# Mutating a minibinder against an SCP2 domain-containing protein

The target was an SCP2 domain-containing protein from an Acidimicrobiales bacterium.

Target sequence, possibly one domain of the protein: MSPYPFLSPEWIEAAQAIREEYRDQVPPPTIVVRANVVLRDVPFGDGELYGFVDTSDGAMILEPGALDDPEVTITTDYATAHALFVSQDASKLMESFMLGKILITGDVAKVLALSPKVEPDQASLAQEIGERLEAITAG

Starting minibinder: NRLEEYRQELDFFFEFEEEYGDKMDERLLDLFVRFIRRIRRAIRADDDDDEENRALEALVERALRIFRRLRRRRRRRRQ

Predicted starting complex, target first:
Amino acid sequence: MSPYPFLSPEWIEAAQAIREEYRDQVPPPTIVVRANVVLRDVPFGDGELYGFVDTSDGAMILEPGALDDPEVTITTDYATAHALFVSQDASKLMESFMLGKILITGDVAKVLALSPKVEPDQASLAQEIGERLEAITAG
Amino acid sequence: NRLEEYRQELDFFFEFEEEYGDKMDERLLDLFVRFIRRIRRAIRADDDDDEENRALEALVERALRIFRRLRRRRRRRRQ
């Protein structure tokens, strides 16, 4: 397995393929979130990444670009985003916010909605998907 | 605008505690109290003694009560 840098174009393509494999097994999002994400200090490309999360159409969309009318905008650096991806832990999100590593503009309550709430009967599926995503991620 | 930022920060904490309060470990609790004390110092350094400052101070006191409750629960679990 040749892992890819987190959020590189190759990583995104591989992550999308993994999510497609589980499409019929994962329940749709129950909370509507429209969020823009801005990453700075990215070690590839031009040093910045722009992406968005949109669950308003019943599926979780995470794609490059920006929404025109987001509910919230989250700005952080690549290292912080990578650490949060590795941890998969809402406590680490709060810690990063309190340390000043994350700037949140807009409806801050929506940020917690982005943290997955895994029902006990879906914990093993969520763990399996997380392990697959970790396997494609360098570092 | 500065006071609105403090209110948003406190609101984020209250929502986080409601959802994840049982998962706050000792390190996170230490960060929380420093965070709340920073806000309290900023409010008290503001020479404006108005209704918004008093409302924010009340939110700070509520946050500190939550912190003491959470720390008491952790001490009981550690025995």

All structures and outcomes described here were predicted by computation, and none was checked by experiment.

## E15P

The first mutant replaced E15, in helix 1 of the binder, with proline. The starting design served as the reference, but it could not be placed reliably on the target, so its contacts were unknown. With E15P in place, predicted binding was weaker than for the reference. The mutant had no dependable placement either. Proline lacks the backbone NH needed for helical hydrogen bonding and may have disrupted the helix.

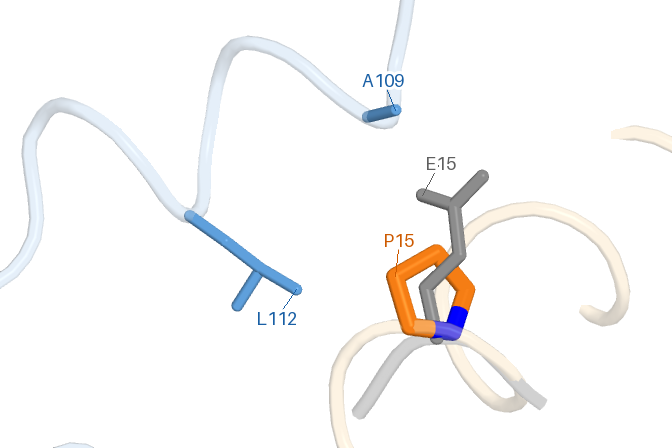
E15P with target A109 and L112; close-ups show the old side chain in gray, the new one in orange and target residues in blue. Here and below, any dashes link polar atoms that lie close in one sampled model; the text counts only contacts that most of the models share.

## L28M

In helix 2, the binder's L28, whose partners were unknown, became methionine. The mutant was predicted to be essentially indistinguishable from the reference and was not kept. Its position on the target remained uncertain, though exchanging hydrophobic side chains of similar size plausibly changed little.

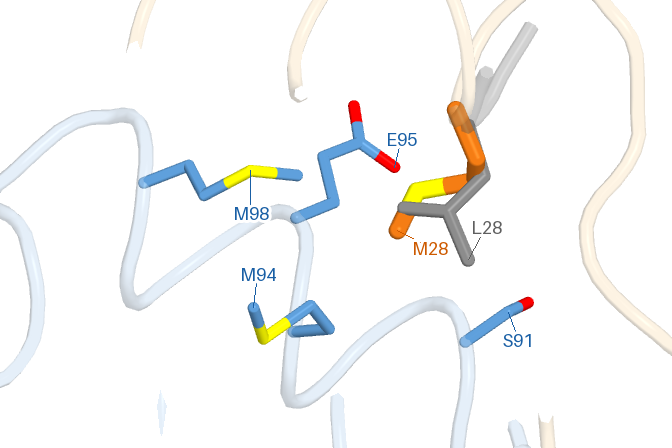
Binder mutation L28M with target S91, M94, E95 and M98.

## F13Y and F16Q

Two phenylalanines in the binder's helix 1, neither with established contacts, changed together: F13 to tyrosine and F16 to glutamine. Relative to the reference, the pair made the modelled interaction weaker. No reliable complex emerged. Both mutations added polarity, which may have cost hydrophobic surface, but their effects could not be separated.

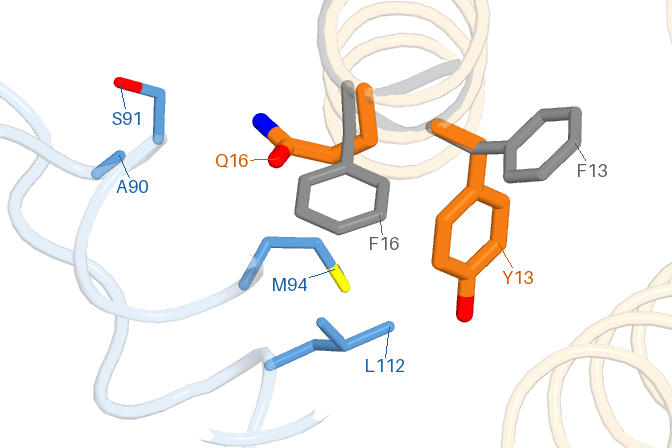
F13Y and F16Q, with the old binder laid onto the new pose, beside target A90, S91, M94 and L112.

## F16A

Binder F16, its role still undefined, was next cut back to alanine on its own. With F16A applied, binding was predicted to be reduced. There were no trustworthy contacts to explain this, but the result suggested that a large side chain was useful here.

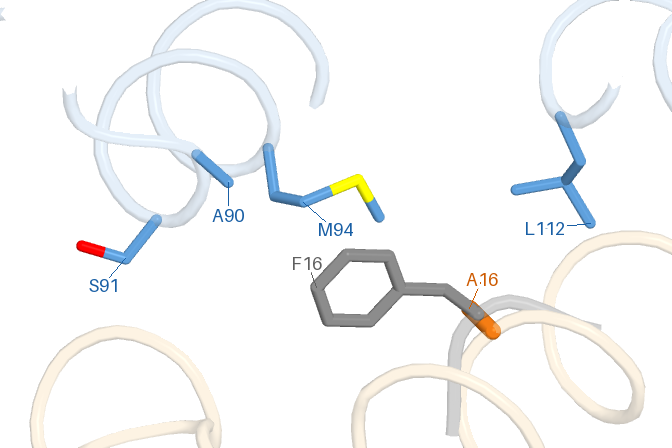
Binder mutation F16A with target A90, S91, M94 and L112.

## F12W

F12, another helix 1 residue without assigned partners, was enlarged to tryptophan. If tested, this binder would be expected to come out behind the reference. Its binding mode stayed unresolved, so a poor fit of the bulkier indole ring was only a possible explanation.

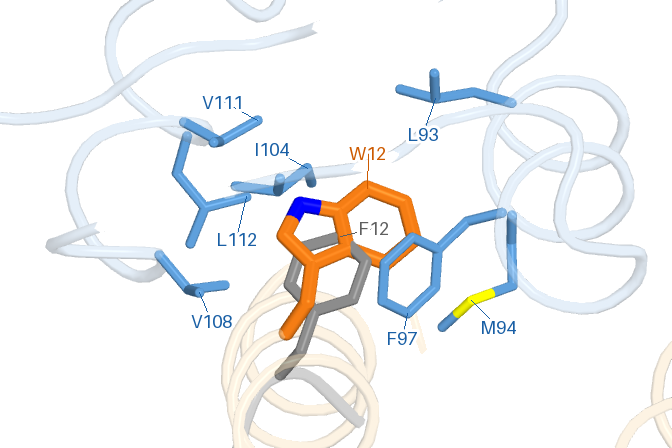
F12W amid target residues including M94, F97, I104 and V108.

## F35Y

This mutation added a hydroxyl to binder F35 in helix 2, whose contacts were likewise unknown. With F35Y in place, computed binding was about the same as for the reference, and phenylalanine was retained. Without a reliable placement, the result said little about the ring's surroundings.

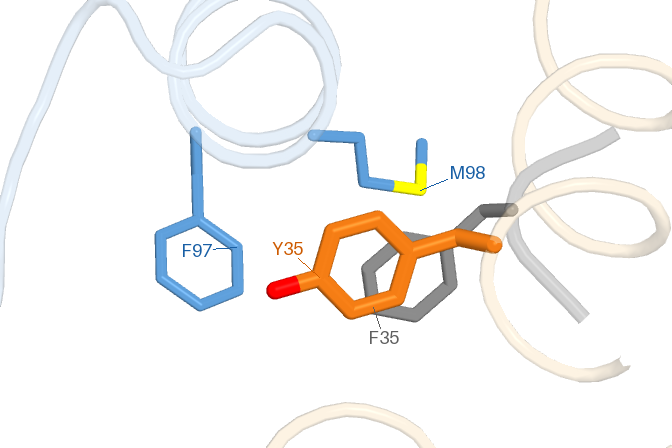
Binder mutation F35Y beside target F97 and M98.

## F16Y

Binder F16, still without known partners, became tyrosine. The prediction was that F16Y would bind much like the reference, which stayed unchanged. The complex remained uncertain, but the contrast with alanine suggested that keeping the ring mattered more than adding a hydroxyl.

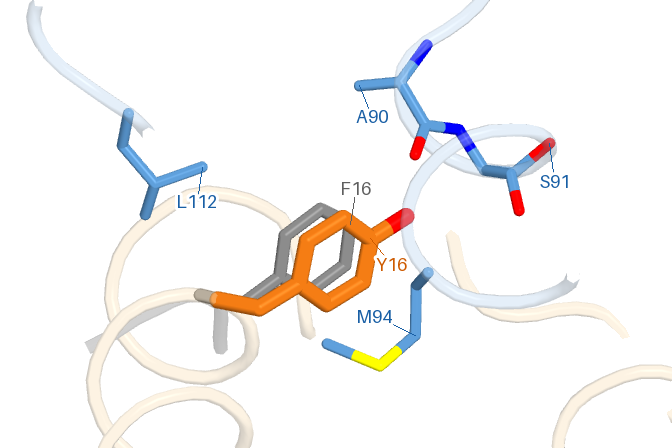
Binder mutation F16Y with target A90, S91, M94 and L112.

## E15A

Alanine replaced binder E15, removing a negative charge of unknown role from helix 1. Relative to the reference, E15A made the predicted interaction stronger, and this mutant became the new reference.

The binder now had a defined position, with A15 resting against A109 in a target helix. A methyl group probably suited that small nonpolar neighbor better than a long, charged side chain did. Alanine also favors helices, which could explain why it helped where proline did not.

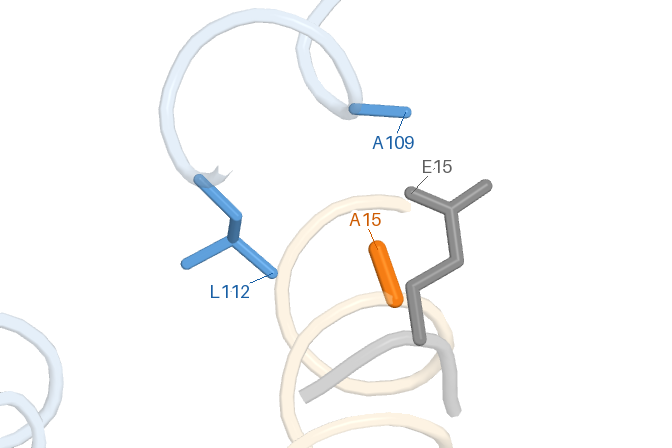
Binder mutation E15A beside target A109 and L112.

## F13M and L31K

Two mutations were added to the E15A design. Binder F13 in helix 1, which only grazed target M94, became methionine, and binder L31 in helix 2, which lay against target E95, became lysine. With both applied, predicted binding was greatly enhanced, and both were carried into the new reference.

K31 kept the contact with E95 and added a salt bridge to it, while M13 lightly brushed target M94 and M98. Elsewhere, binder F32 gained packing against M94. Binder F12 and L28 lost their packing against target L93 and E95, respectively, and a backbone hydrogen bond between binder K23 and target S91 disappeared. Giving the acidic E95 a positive partner was a plausible source of the gain, but neither mutation was tried alone.

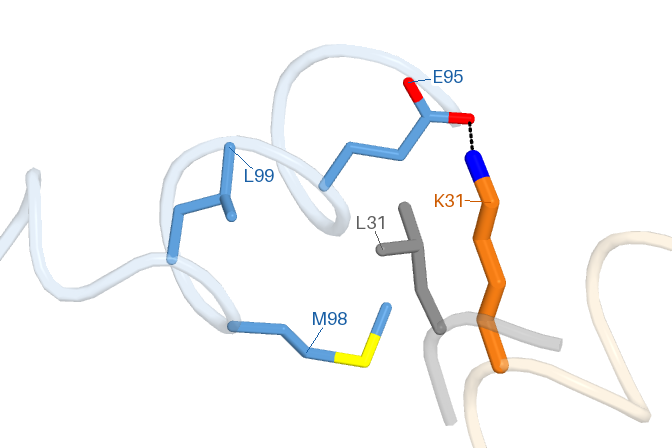
Binder mutation L31K with target E95, M98 and L99.

## F12Y

Tyrosine replaced binder F12, whose ring sat among target M94, F97, I104, V108, V111 and L112. In a test, F12Y would be expected to fall far behind the reference. The mutant could no longer be placed with confidence. This hydrophobic pocket probably offered the hydroxyl neither room nor a hydrogen-bond partner, and limited room would also fit the earlier tryptophan result.

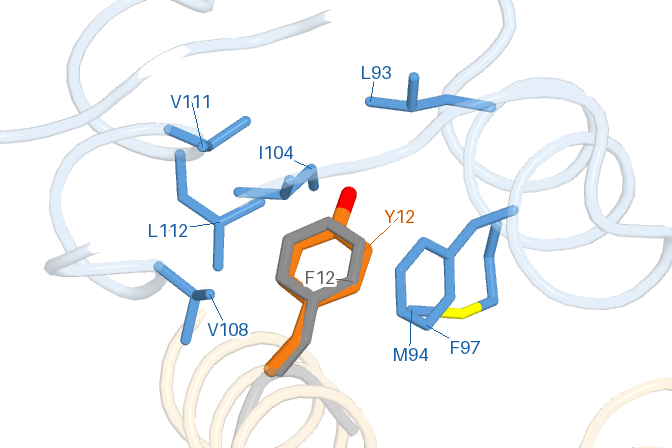
F12Y amid target residues including F97, I104, V108 and V111.

## R38F

Binder R38 in helix 2 made only glancing contact with target M98 and was changed to phenylalanine. With R38F in place, modelled binding was far weaker than for the reference. The defined binding mode was lost, a larger effect than so slight a contact could explain.

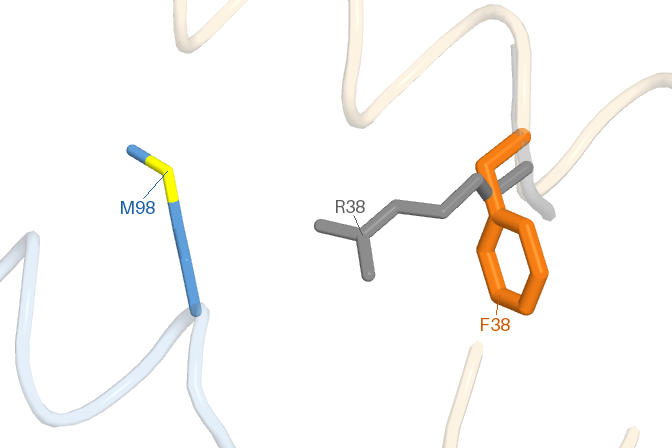
Binder mutation R38F beside target M98.

## F32L

Binder F32 in helix 2, which pressed against target M94 and M98, was reduced to leucine. The mutant was predicted to bind more tightly and became the reference.

L32 held on to both methionines. In helix 1, M13 now packed properly against the same pair, and F12 regained contact with target L93. The smaller side chain may have let the neighboring binder residues settle closer to the target while keeping the patch hydrophobic.

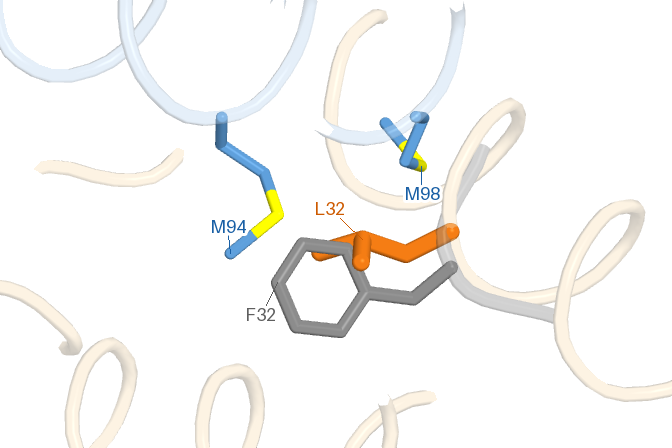
Binder mutation F32L with target M94 and M98.

## E19R

Binder E19 in helix 1 lay against target K117, and arginine reversed its charge. Relative to the reference, E19R made the computed interaction neither stronger nor weaker, so it was not kept.

R19 hydrogen-bonded to the backbone of target L112, S115 and P116 and packed against L112, P116 and K117. The cost of immobilizing and desolvating arginine, close to a positive lysine, may have cancelled the value of these contacts.

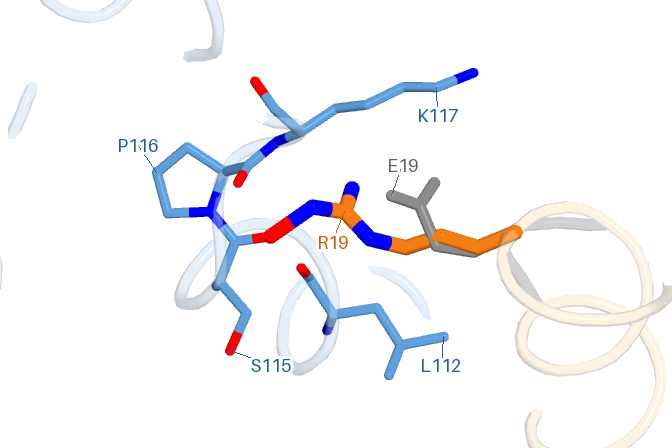
Binder mutation E19R with target L112, S115, P116 and K117.

## E9R

Another helix 1 glutamate, binder E9, rested on target F97 and was also changed to arginine. With E9R applied, predicted binding was sharply reduced. R9 still touched F97, and binder Y20 even gained contact with target L112, so the contacts did not account for the loss.

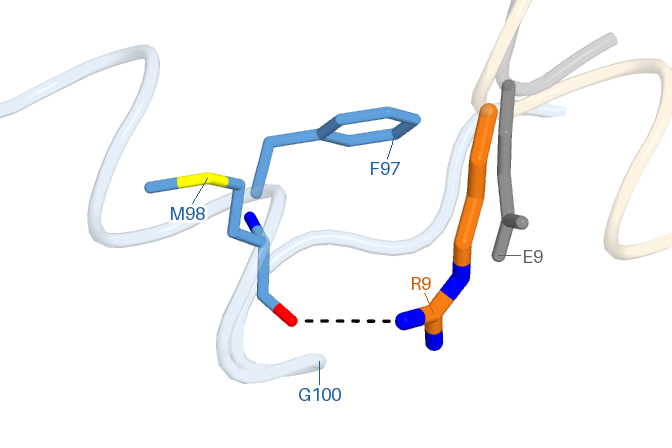
Binder mutation E9R with target F97, M98 and G100.

## E19R and Y20F

The arginine mutation at binder E19, beside target K117, was repeated along with removal of the hydroxyl from binder Y20, which touched target A90. If tested, the double mutant would be expected to come out level with the reference, and neither mutation was carried forward.

R19 hydrogen-bonded to the backbone of target L112 and S115, packed against L112 and K117, and made a backbone hydrogen bond with K117. F20 contacted target A90 and S115, and binder Q8 reached target V108. As with E19R alone, added contacts brought no predicted benefit, and the comparison suggested that the Y20 hydroxyl mattered little.

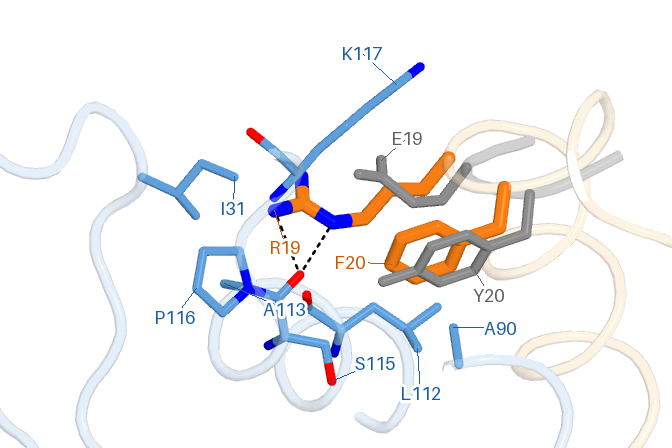
E19R and Y20F with target residues including A90, L112, S115 and K117.

## F12V

Valine replaced binder F12, which now filled the pocket formed by target L93, M94, F97, I104, V108, V111 and L112. With F12V in place, predicted binding was much weaker than for the reference.

V12 reached only F97 and V108. Binder A15 shifted from target A109 to L112, and binder E19 lost its packing against target K117. Valine was probably too short to fill the pocket. Together with tryptophan and tyrosine, it pointed to a site selective for both size and nonpolar character.

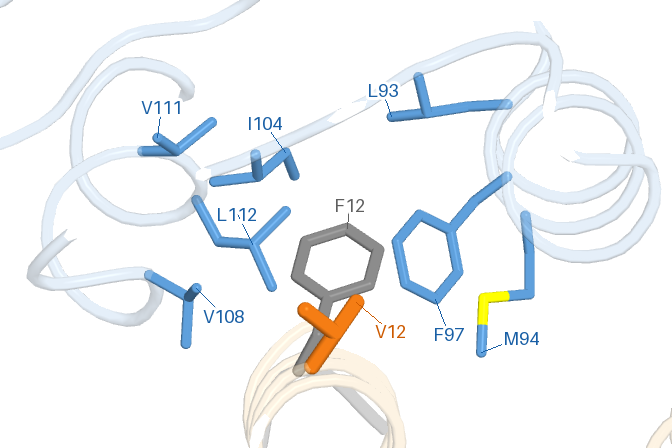
F12V amid target residues including L93, F97, V108 and L112.

## The final design and the target's preferences

The best design carried F13M, E15A, L31K and F32L. It had a confidently modelled interface and was predicted to bind far better than the starting design.

Final sequence: NRLEEYRQELDFMFAFEEEYGDKMDERLLDKLVRFIRRIRRAIRADDDDDEENRALEALVERALRIFRRLRRRRRRRRQ

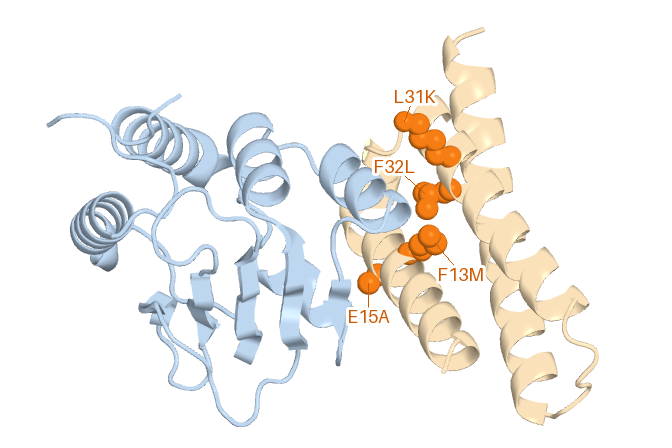
The whole final complex, with the target in pale blue, the binder in pale orange and side chains that differ from the start as orange spheres.

The predictions favored a largely hydrophobic interface anchored by phenylalanine at binder position 12, in the pocket around target F97, I104 and V108. Along helix 1, they favored a small, helix-forming residue at 15 against target A109, and an aromatic ring at 16 against target A90, M94 and L112.

Target M94 and M98 were covered by nonpolar binder side chains: M13 and L32 met both, L28 met M94 as well as S91, and F35 met M98. Leucine was preferred to phenylalanine at 32. Lysine at 31, favored jointly with M13, supplied a salt bridge to target E95. Binder positions 19 and 20 tolerated the mutations tried but gained nothing from them.

The binder changes to avoid, according to the predictions, were a larger, smaller or more polar residue at 12, proline at 15, loss of the ring at 16, arginine in place of E9, and phenylalanine in place of R38.